The target was an anti-sigma factor antagonist from Actinomycetota, with this sequence: MAAHSLSLEVDRREDGAPCLIVGGEIDLSTAPALEEAAGALLDERPNTLVLDFAGVPFCDSSGIGVLVRLYNRATVIGCRLVVRRPTVNVRGVLDMTSLTRVLRIDGDQPDASPTT

The starting binder was a nanobody, numbered here sequentially along its chain: QVQLVESGGGLVQAGGSLRLSCAASGRTSSINAIGWFRQAQGKEREFVATIGVPYGVKYYTNSVKGRFTISRDDATNTVYLQMNSLKPEDTAIYYCAASLDPGVYGLERPEDVDYWGQGTQVTVSS

Structure prediction before any mutation:
């Protein structure tokens, strides 16, 4: 049987800023892959690292631990860590753990329908 | 110590599909990243798609995203490039490339490549 794993894909923006596109559940078995892939991108010392979580339906305490460690590493090098498009469930976990107070969340808009 | 053999190139009409294969042999357990570069006539060799071996992290150049898919079969040490919706701009010699350096996760620069295949021609006619 194939092991449970994340889909991890690096997308580079026009200015060269890395975006890690993540698909699948983040838990104890998959969190090391996320940490290694994002860590390799932080080793490039980018100004911004984007984690695209649109494909992430679930993130447990193992994933939160990875995000905390990645945030701390990014801060040391002056890199802004951004979580883009978290799902409703994952956003709720980020809110409950107060990570939304330190991480930049793109696509998190309190008034998301300005079109009236 | 690592040999890379490409196959699957050829002539195809625009909008068509091809699947490239790269069979790796030799000290394949040392490969840390593997994938595809291409060189169109008159241009520099450019990265197309690579995959990092430890965690399967995939990297694509922007012009092929959504059209090309890289995959790897661990049992056969074979890497595939599924190329769909081919365009004349995709015409090039496609090279399999591998890095043994454990610090190279994203094999996106030719200077990071340790082993090259001999290349397979892909020609997309309009």
């Amino acid at each position: 049987m194939a092991a449970h794993s994340l889909s991890l894909e690096v997308d580079r923006r026009e200015d060269g800023a890395p975006c890690l596109i993540v698909g699948g559940e983040i838990d104890l078995s998959t969190a090391p892959a996320l940490e290694e892939a994002a860590g390799a991108l932080l080793d490039e010392r980018p100004n911004t690292l984007v984690l695209d979580f649109a494909g992430v339906p679930f993130c447990d305490s193992s994933g939160i631990g990875v995000l905390v460690r990645l945030y701390n590493r990014a801060t040391v090098i002056g890199c802004r860590l951004v979580v883009r498009r978290p799902t409703v469930n994952v956003r709720g976990v980020l809110d409950m753990t107060s990570l939304t107070r330190v991480l930049r969340i793109d696509g998190d808009q309190p008034d998301a329908s300005p079109t009236t | 110590q690592v040999q890379l053999v490409e196959s699957g190139g050829g002539l195809v009409q625009a909008g068509g599909s091809l699947r490239l294969s790269c069979a790796a042999s030799g000290r394949t357990s040392s490969i840390n990243a593997i994938g595809w570069f291409r060189q169109a006539q008159g241009k520099e060799r450019e990265f197309v798609a690579t995959i990092g071996v430890p965690y399967g992290v995939k990297y694509y150049t922007n012009s092929v995203k959504g059209r090309f898919t890289i995959s790897r079969d661990d049992a056969t040490n074979t890497v595939y490039l599924q190329m769909n919706s081919l365009k004349p701009e995709d015409t090039a010699i496609y090279y399999c490339a591998a890095s043994l350096d454990p610090g190279v996760y994203g094999l996106e620069r030719p200077e990071d490549v340790d082993y090259w295949g001999q290349g397979t021609q892909v020609t997309v006619s309009s």

Every complex described here was modelled, and every outcome is a prediction from those models, not a measurement.

The first mutant, Val57Tyr in the binder's CDR2, was predicted to be severely damaging. In the parent, meaning the best design so far, Val57 rested against Leu8 on a strand of the target. With tyrosine there, the binder could not be placed with any confidence. A large ring probably did not fit where a small branched side chain had sat, and valine stayed.

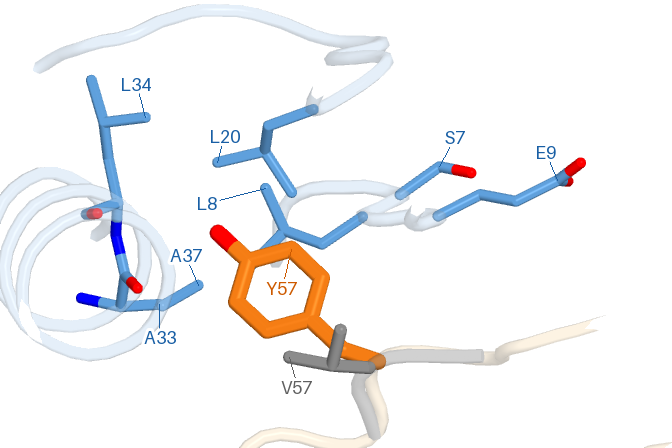
Val57Tyr laid onto the parent's pose, with the old side chain gray, the new one orange, and target residues, including Leu8, Leu20 and Ala37, blue. Each close-up shows one of several predicted models, with close polar atoms joined by dashes; only those that persist from model to model count as bonds in the text.

Lys58Trp/Tyr105Phe was computed to be strongly unfavorable. The parent's Lys58 had made backbone hydrogen bonds to the backbone of target Leu8 and Val10, while Tyr105 in CDR3 lay against Glu36 and Ala40 on a target helix. The mutant had no reliable pose, so the cost of a bulky tryptophan could not be separated from that of a missing hydroxyl.

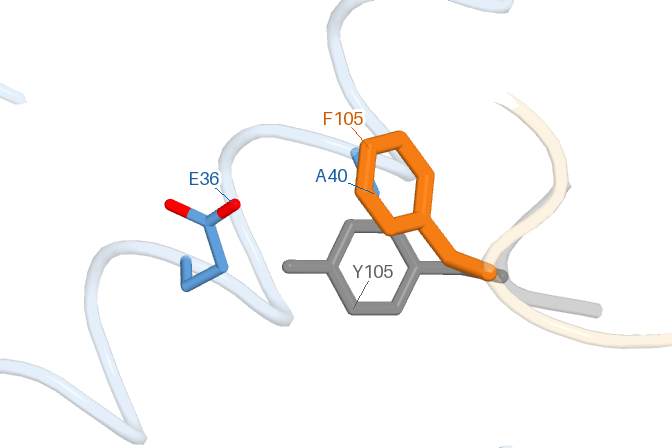
Tyr105Phe laid onto the parent's pose, beside target Glu36 and Ala40.

With Tyr105Pro, the modelled interface improved. Proline kept the contact with target Ala40 and gave up the one with Glu36, so the aromatic ring was evidently dispensable. Proline offers a compact nonpolar surface, well suited to an alanine methyl group, and its restricted backbone may also have steadied CDR3. This mutant became the parent.

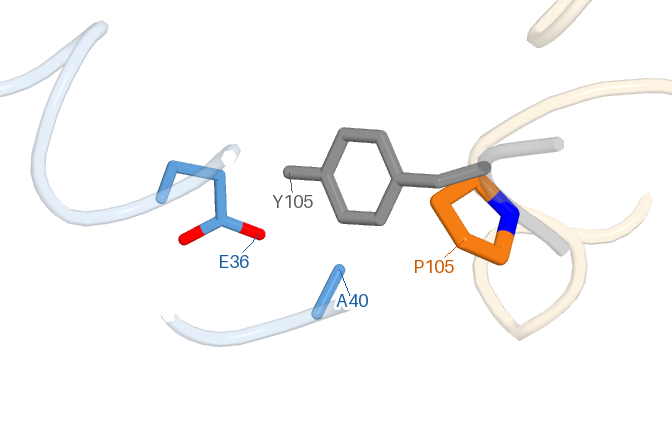
Tyr105Pro, with target Glu36 and Ala40.

Tyr55Thr, in CDR2, was predicted to be highly damaging. The tyrosine had covered Pro32, Ala33 and Glu36 on the target helix, and without it no convincing complex emerged. Aromatic faces pack well against proline and alanine, and threonine was probably too short to span that patch. The parent was retained.

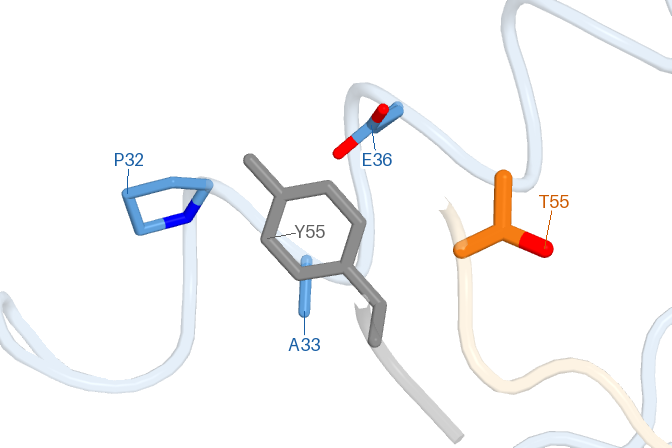
Tyr55Thr, with target Pro32, Ala33 and Glu36.

With Tyr59Leu/Pro105Val, the modelled interface deteriorated sharply. Binder Tyr59 had leaned on target Val10, and binder Pro105 on target Ala40. Both replacements were hydrophobic, yet the binder's position became uncertain, which suggested that nonpolar character alone was insufficient at one or both sites. Neither mutation was kept.

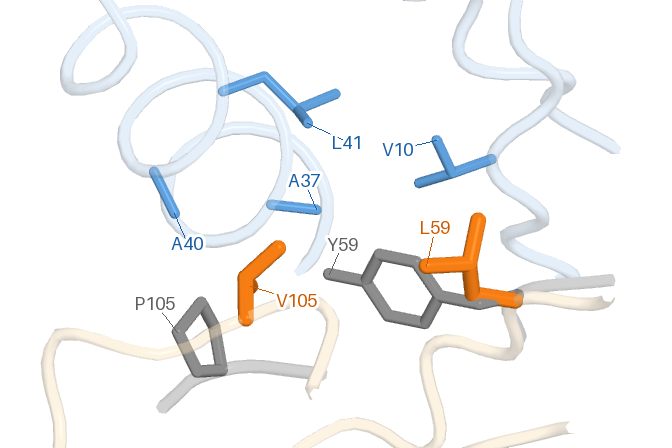
Tyr59Leu/Pro105Val, with target Val10, Ala37, Ala40 and Leu41.

Val57Leu was computed to be very unfavorable. In this parent, the valine touched both Leu8 on the target strand and Ala37 on the helix. Leucine adds only one carbon, but it moves the branch point outward, and it left no dependable pose. Together with the tyrosine result, this pointed to a tight space between strand and helix.

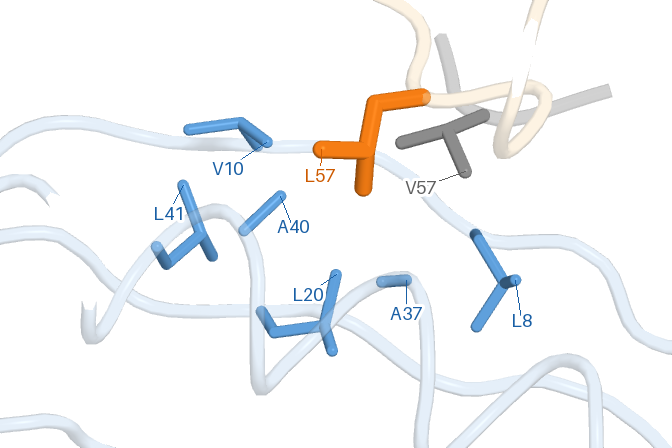
Val57Leu among target residues including Leu8, Val10, Leu20 and Ala37.

Gly52Arg, in CDR2, was predicted to be advantageous. The glycine had made no consistent contact, whereas arginine reached target Glu36, lay against it and formed a salt bridge. A long, positively charged side chain suits this acidic helix, and the new pairing was the likely source of the gain. Arg52 joined Pro105 in the parent.

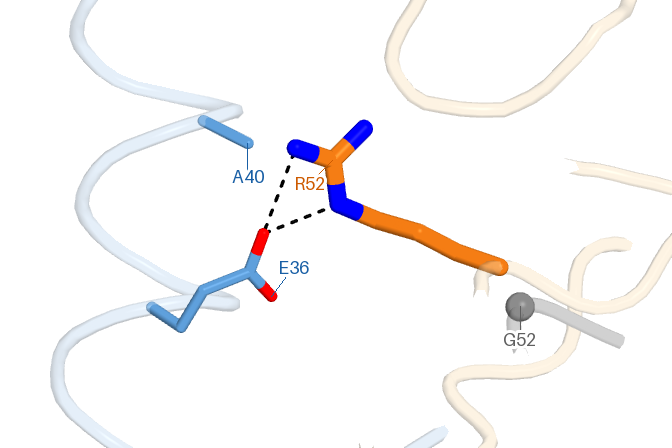
Gly52Arg, with target Glu36 and Ala40.

Tyr59His/Glu108Arg was predicted to be severely damaging. The parent's Glu108, in CDR3, had formed a salt bridge with target Arg12 while sitting near the like-charged target Glu44. Reversing its charge might have relieved one repulsion, but it would have created another with Arg12. Histidine, meanwhile, offered target Val10 a smaller, more polar ring. No trustworthy pose remained, and either mutation could have been responsible.

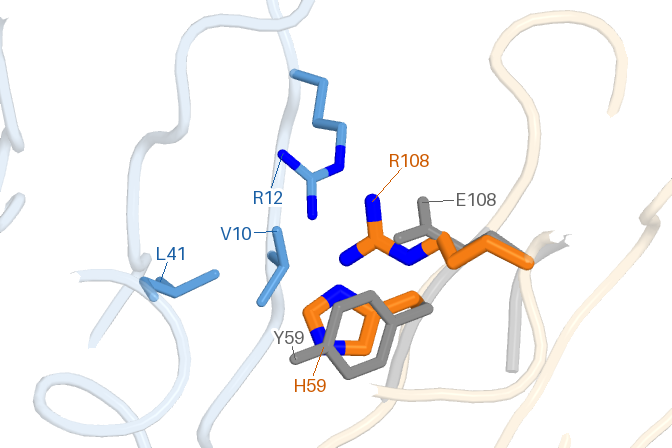
Tyr59His/Glu108Arg laid onto the parent's pose, near target Val10, Arg12 and Leu41.

With Tyr55Leu, the modelled interface deteriorated badly. The parent's packing against target Pro32, Ala33 and Glu36 gave way to an ill-defined complex. Leucine is larger and more hydrophobic than threonine, but it could not stand in for tyrosine either. That suggested a need for tyrosine's reach or its flat ring, and Tyr55 stayed.

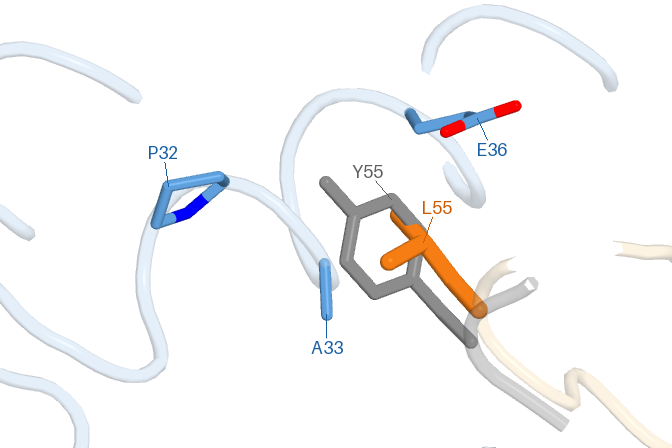
Tyr55Leu, with target Pro32, Ala33 and Glu36.

The triple mutant Val53Ala/Gly103Arg/Val113Ala was computed to be favorable. Ala53 in CDR2 just grazed target Glu36, where valine had made no lasting contact, and CDR3 positions 103 and 113 had no regular partner on the target before or after. Elsewhere, the binder's framework Lys65 gained a salt bridge with target Glu9. These contacts did not reveal which mutation helped, and all three passed into the new parent.

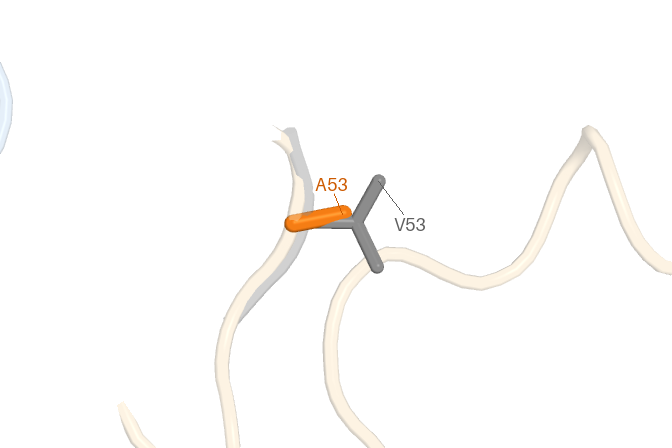
Val53Ala, with no target residue near enough to be drawn.

Gly56Thr was computed to be strongly unfavorable. Both residues only brushed target Leu8, although the salt bridge from binder Lys65 to target Glu9 disappeared. The local contacts did not account for so large a loss. Glycine can adopt backbone angles that threonine resists, so the mutation may have strained the CDR2 loop. It was not kept.

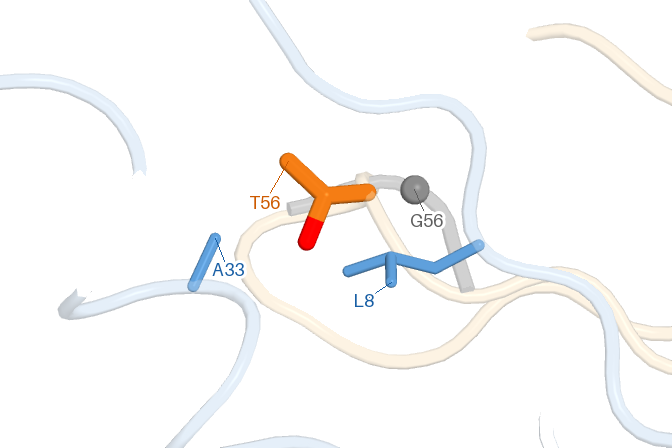
Gly56Thr, with target Leu8 and Ala33.

With Val57Ile, the modelled interface deteriorated, though not drastically. Isoleucine still sat against target Leu8 and Ala37. It shares valine's branching next to the backbone, which may explain why the complex held together here when it had not with leucine or tyrosine. Even so, the extra carbon reached no new partner and perhaps crowded the site, so valine remained.

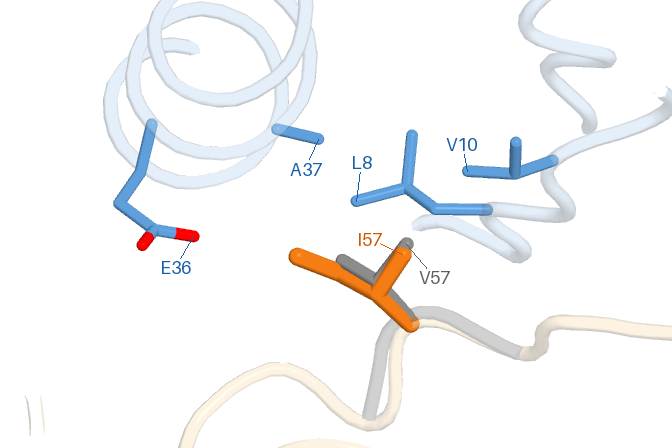
Val57Ile, with target Leu8, Val10, Glu36 and Ala37.

Arg52Tyr/Arg103Gly was predicted to be highly damaging. It removed the arginine that paired with target Glu36, along with one that had no stable contact, and the binder no longer settled into a clear position. Losing the salt bridge was a plausible cause. However, both mutations also withdrew positive charge from a binder facing an acidic surface, and their effects could not be separated.

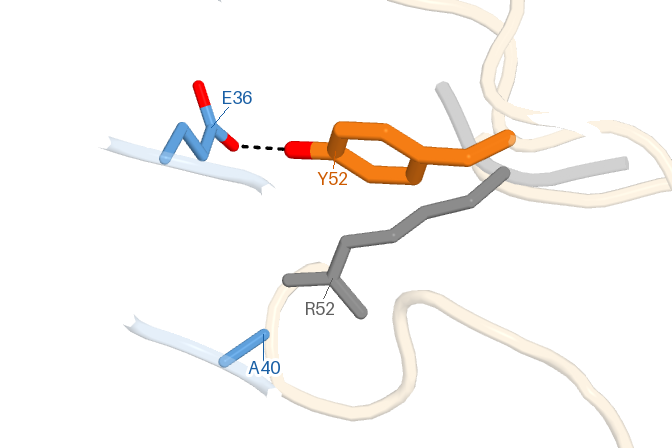
Arg52Tyr, with target Glu36 and Ala40.

Tyr55Trp/Tyr59Leu was computed to be very unfavorable. The parent's Tyr55 had lain across target Pro32, Ala33 and Glu36, and its Tyr59 against target Val10, but the mutant gave no credible arrangement. Tyr59Leu had now appeared in two poor mutants, which made it a suspect without isolating it. Whether tryptophan alone could serve at position 55 remained open.

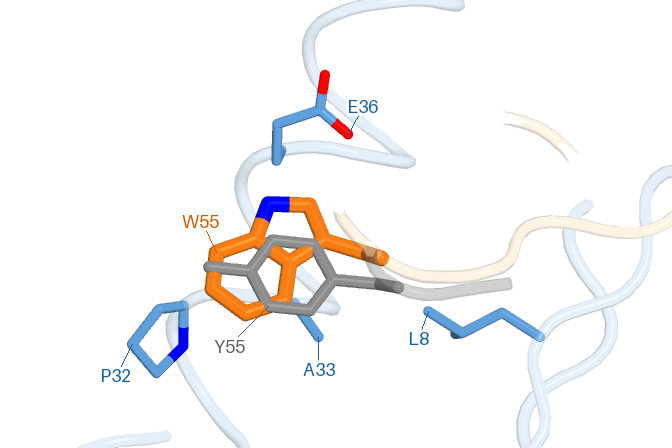
Tyr55Trp, with target Leu8, Pro32, Ala33 and Glu36.

Lys58Arg/Glu108Asp was predicted to be damaging. Binder Arg58 preserved the backbone hydrogen bonds to target Leu8 and Val10, and added a hydrogen bond to Ser7 and a salt bridge with Glu9. Binder Asp108 still paired with target Arg12 and was no longer close to Glu44. Against those apparent gains, binder Lys65 lost its own bridge to Glu9, so the arginine may merely have taken over a partner. The contacts did not fully explain the decline, and the parent stood.

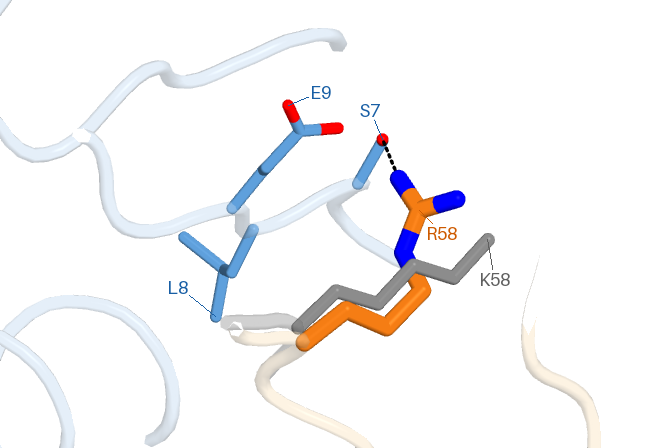
Lys58Arg, with target Ser7, Leu8 and Glu9.

With Lys58Tyr/Glu108Arg, the modelled interface deteriorated greatly. Binder Lys58 had bonded to the target strand through its backbone and rested against Glu9, while binder Glu108 had paired with target Arg12. The mutant removed a complementary charge at each site and could not be reliably positioned. It echoed the earlier mutants with an aromatic at 58 or arginine at 108, though neither change was tested alone.

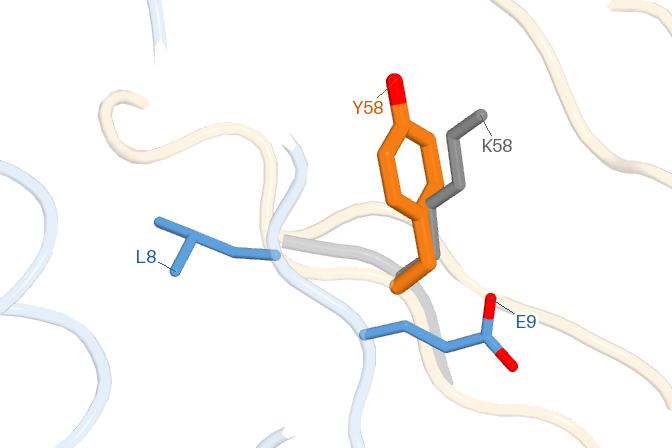
Lys58Tyr laid onto the parent's pose, beside target Leu8 and Glu9.

Tyr59Phe/Asp114Glu was predicted to be advantageous. Phenylalanine maintained the contact with target Val10, so that packing did not need the hydroxyl, and a less polar ring may have suited the valine better. Position 114 in CDR3 made no persistent contact with either side chain, but an indirect contribution could not be excluded. The bridge from binder Lys65 to target Glu9 was lost here too, showing that a design could improve without it. Both mutations were carried forward.

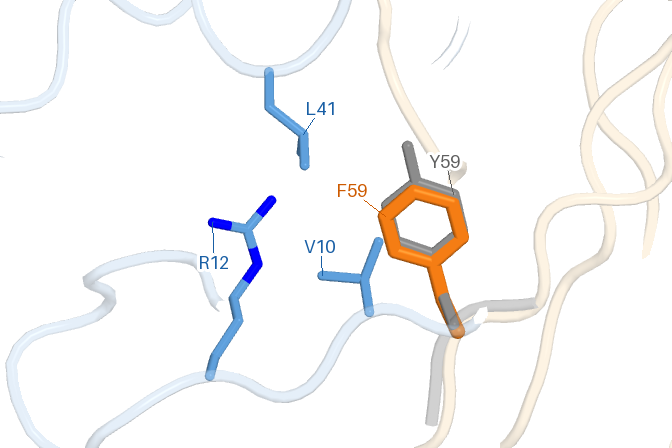
Tyr59Phe, with target Val10, Arg12 and Leu41.

Gly56Glu/Val57Ala/Phe59Ala was computed to be strongly unfavorable. The alanines cut back the side chains that had met target Leu8, Ala37 and Val10, while glutamate replaced the loop glycine and brought negative charge toward an acidic surface. No well-defined complex survived. Lost packing, loop strain and repulsion could each have contributed, and the parent was unchanged.

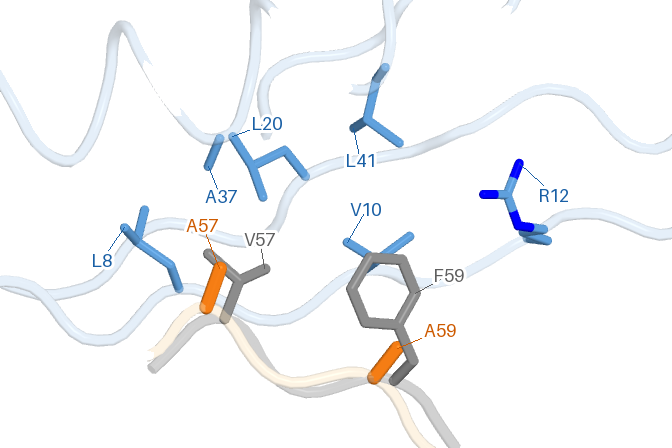
Val57Ala/Phe59Ala among target residues including Leu8, Val10, Ala37 and Leu41.

The best design overall therefore carried Gly52Arg/Val53Ala/Tyr59Phe/Gly103Arg/Tyr105Pro/Val113Ala/Asp114Glu. It was computed to be far more favorable than the starting nanobody, and its interface was modelled with confidence.

Its sequence was: QVQLVESGGGLVQAGGSLRLSCAASGRTSSINAIGWFRQAQGKEREFVATIRAPYGVKFYTNSVKGRFTISRDDATNTVYLQMNSLKPEDTAIYYCAASLDPRVPGLERPEDAEYWGQGTQVTVSS

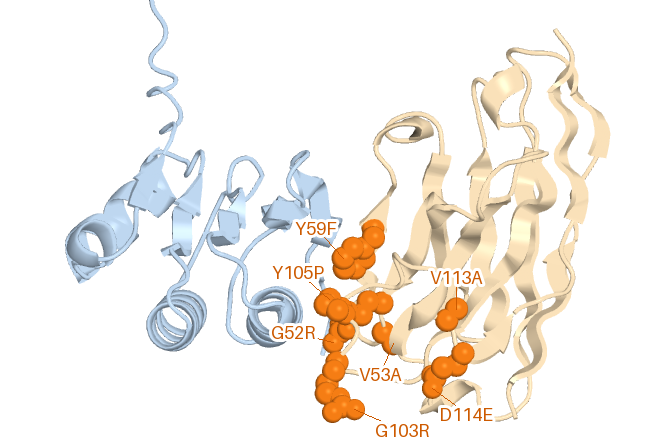
The whole final complex, with the target pale blue, the binder pale orange, and side chains that differ from the start as orange spheres.

Taken together, the predictions favored a binder that gripped both the target's strand and the neighboring helix, chiefly through CDR2. Along the strand, binder Lys58 paired its backbone with target Leu8 and Val10, and Phe59 laid an aromatic ring against Val10. From the framework, Tyr60 met target Glu9 and Lys65 formed a salt bridge with target Asp11, although neither was ever mutated. Between strand and helix, binder position 57 did best with the small, branched valine, touching target Leu8 and Ala37, with glycine preceding it at 56.

On the helix, the models preferred tyrosine at binder position 55, across target Pro32, Ala33 and Glu36, and a compact proline at 105, against target Ala40 and Glu44. Complementary charges completed the interface, with binder Arg52 facing target Glu36 and binder Glu108 facing target Arg12, despite the nearby Glu44.

The predictions argued most clearly against enlarging Val57, trading Tyr55 for a smaller nonaromatic residue, or putting threonine in place of Gly56. With less certainty, because the mutations came in combinations, they also disfavored removing Arg52, replacing Lys58, shrinking the side chain at 59 and reversing the charge at 108. What they favored was a closely fitted nonpolar center with matching charges around it, and additional polar contacts were no guarantee of a better design.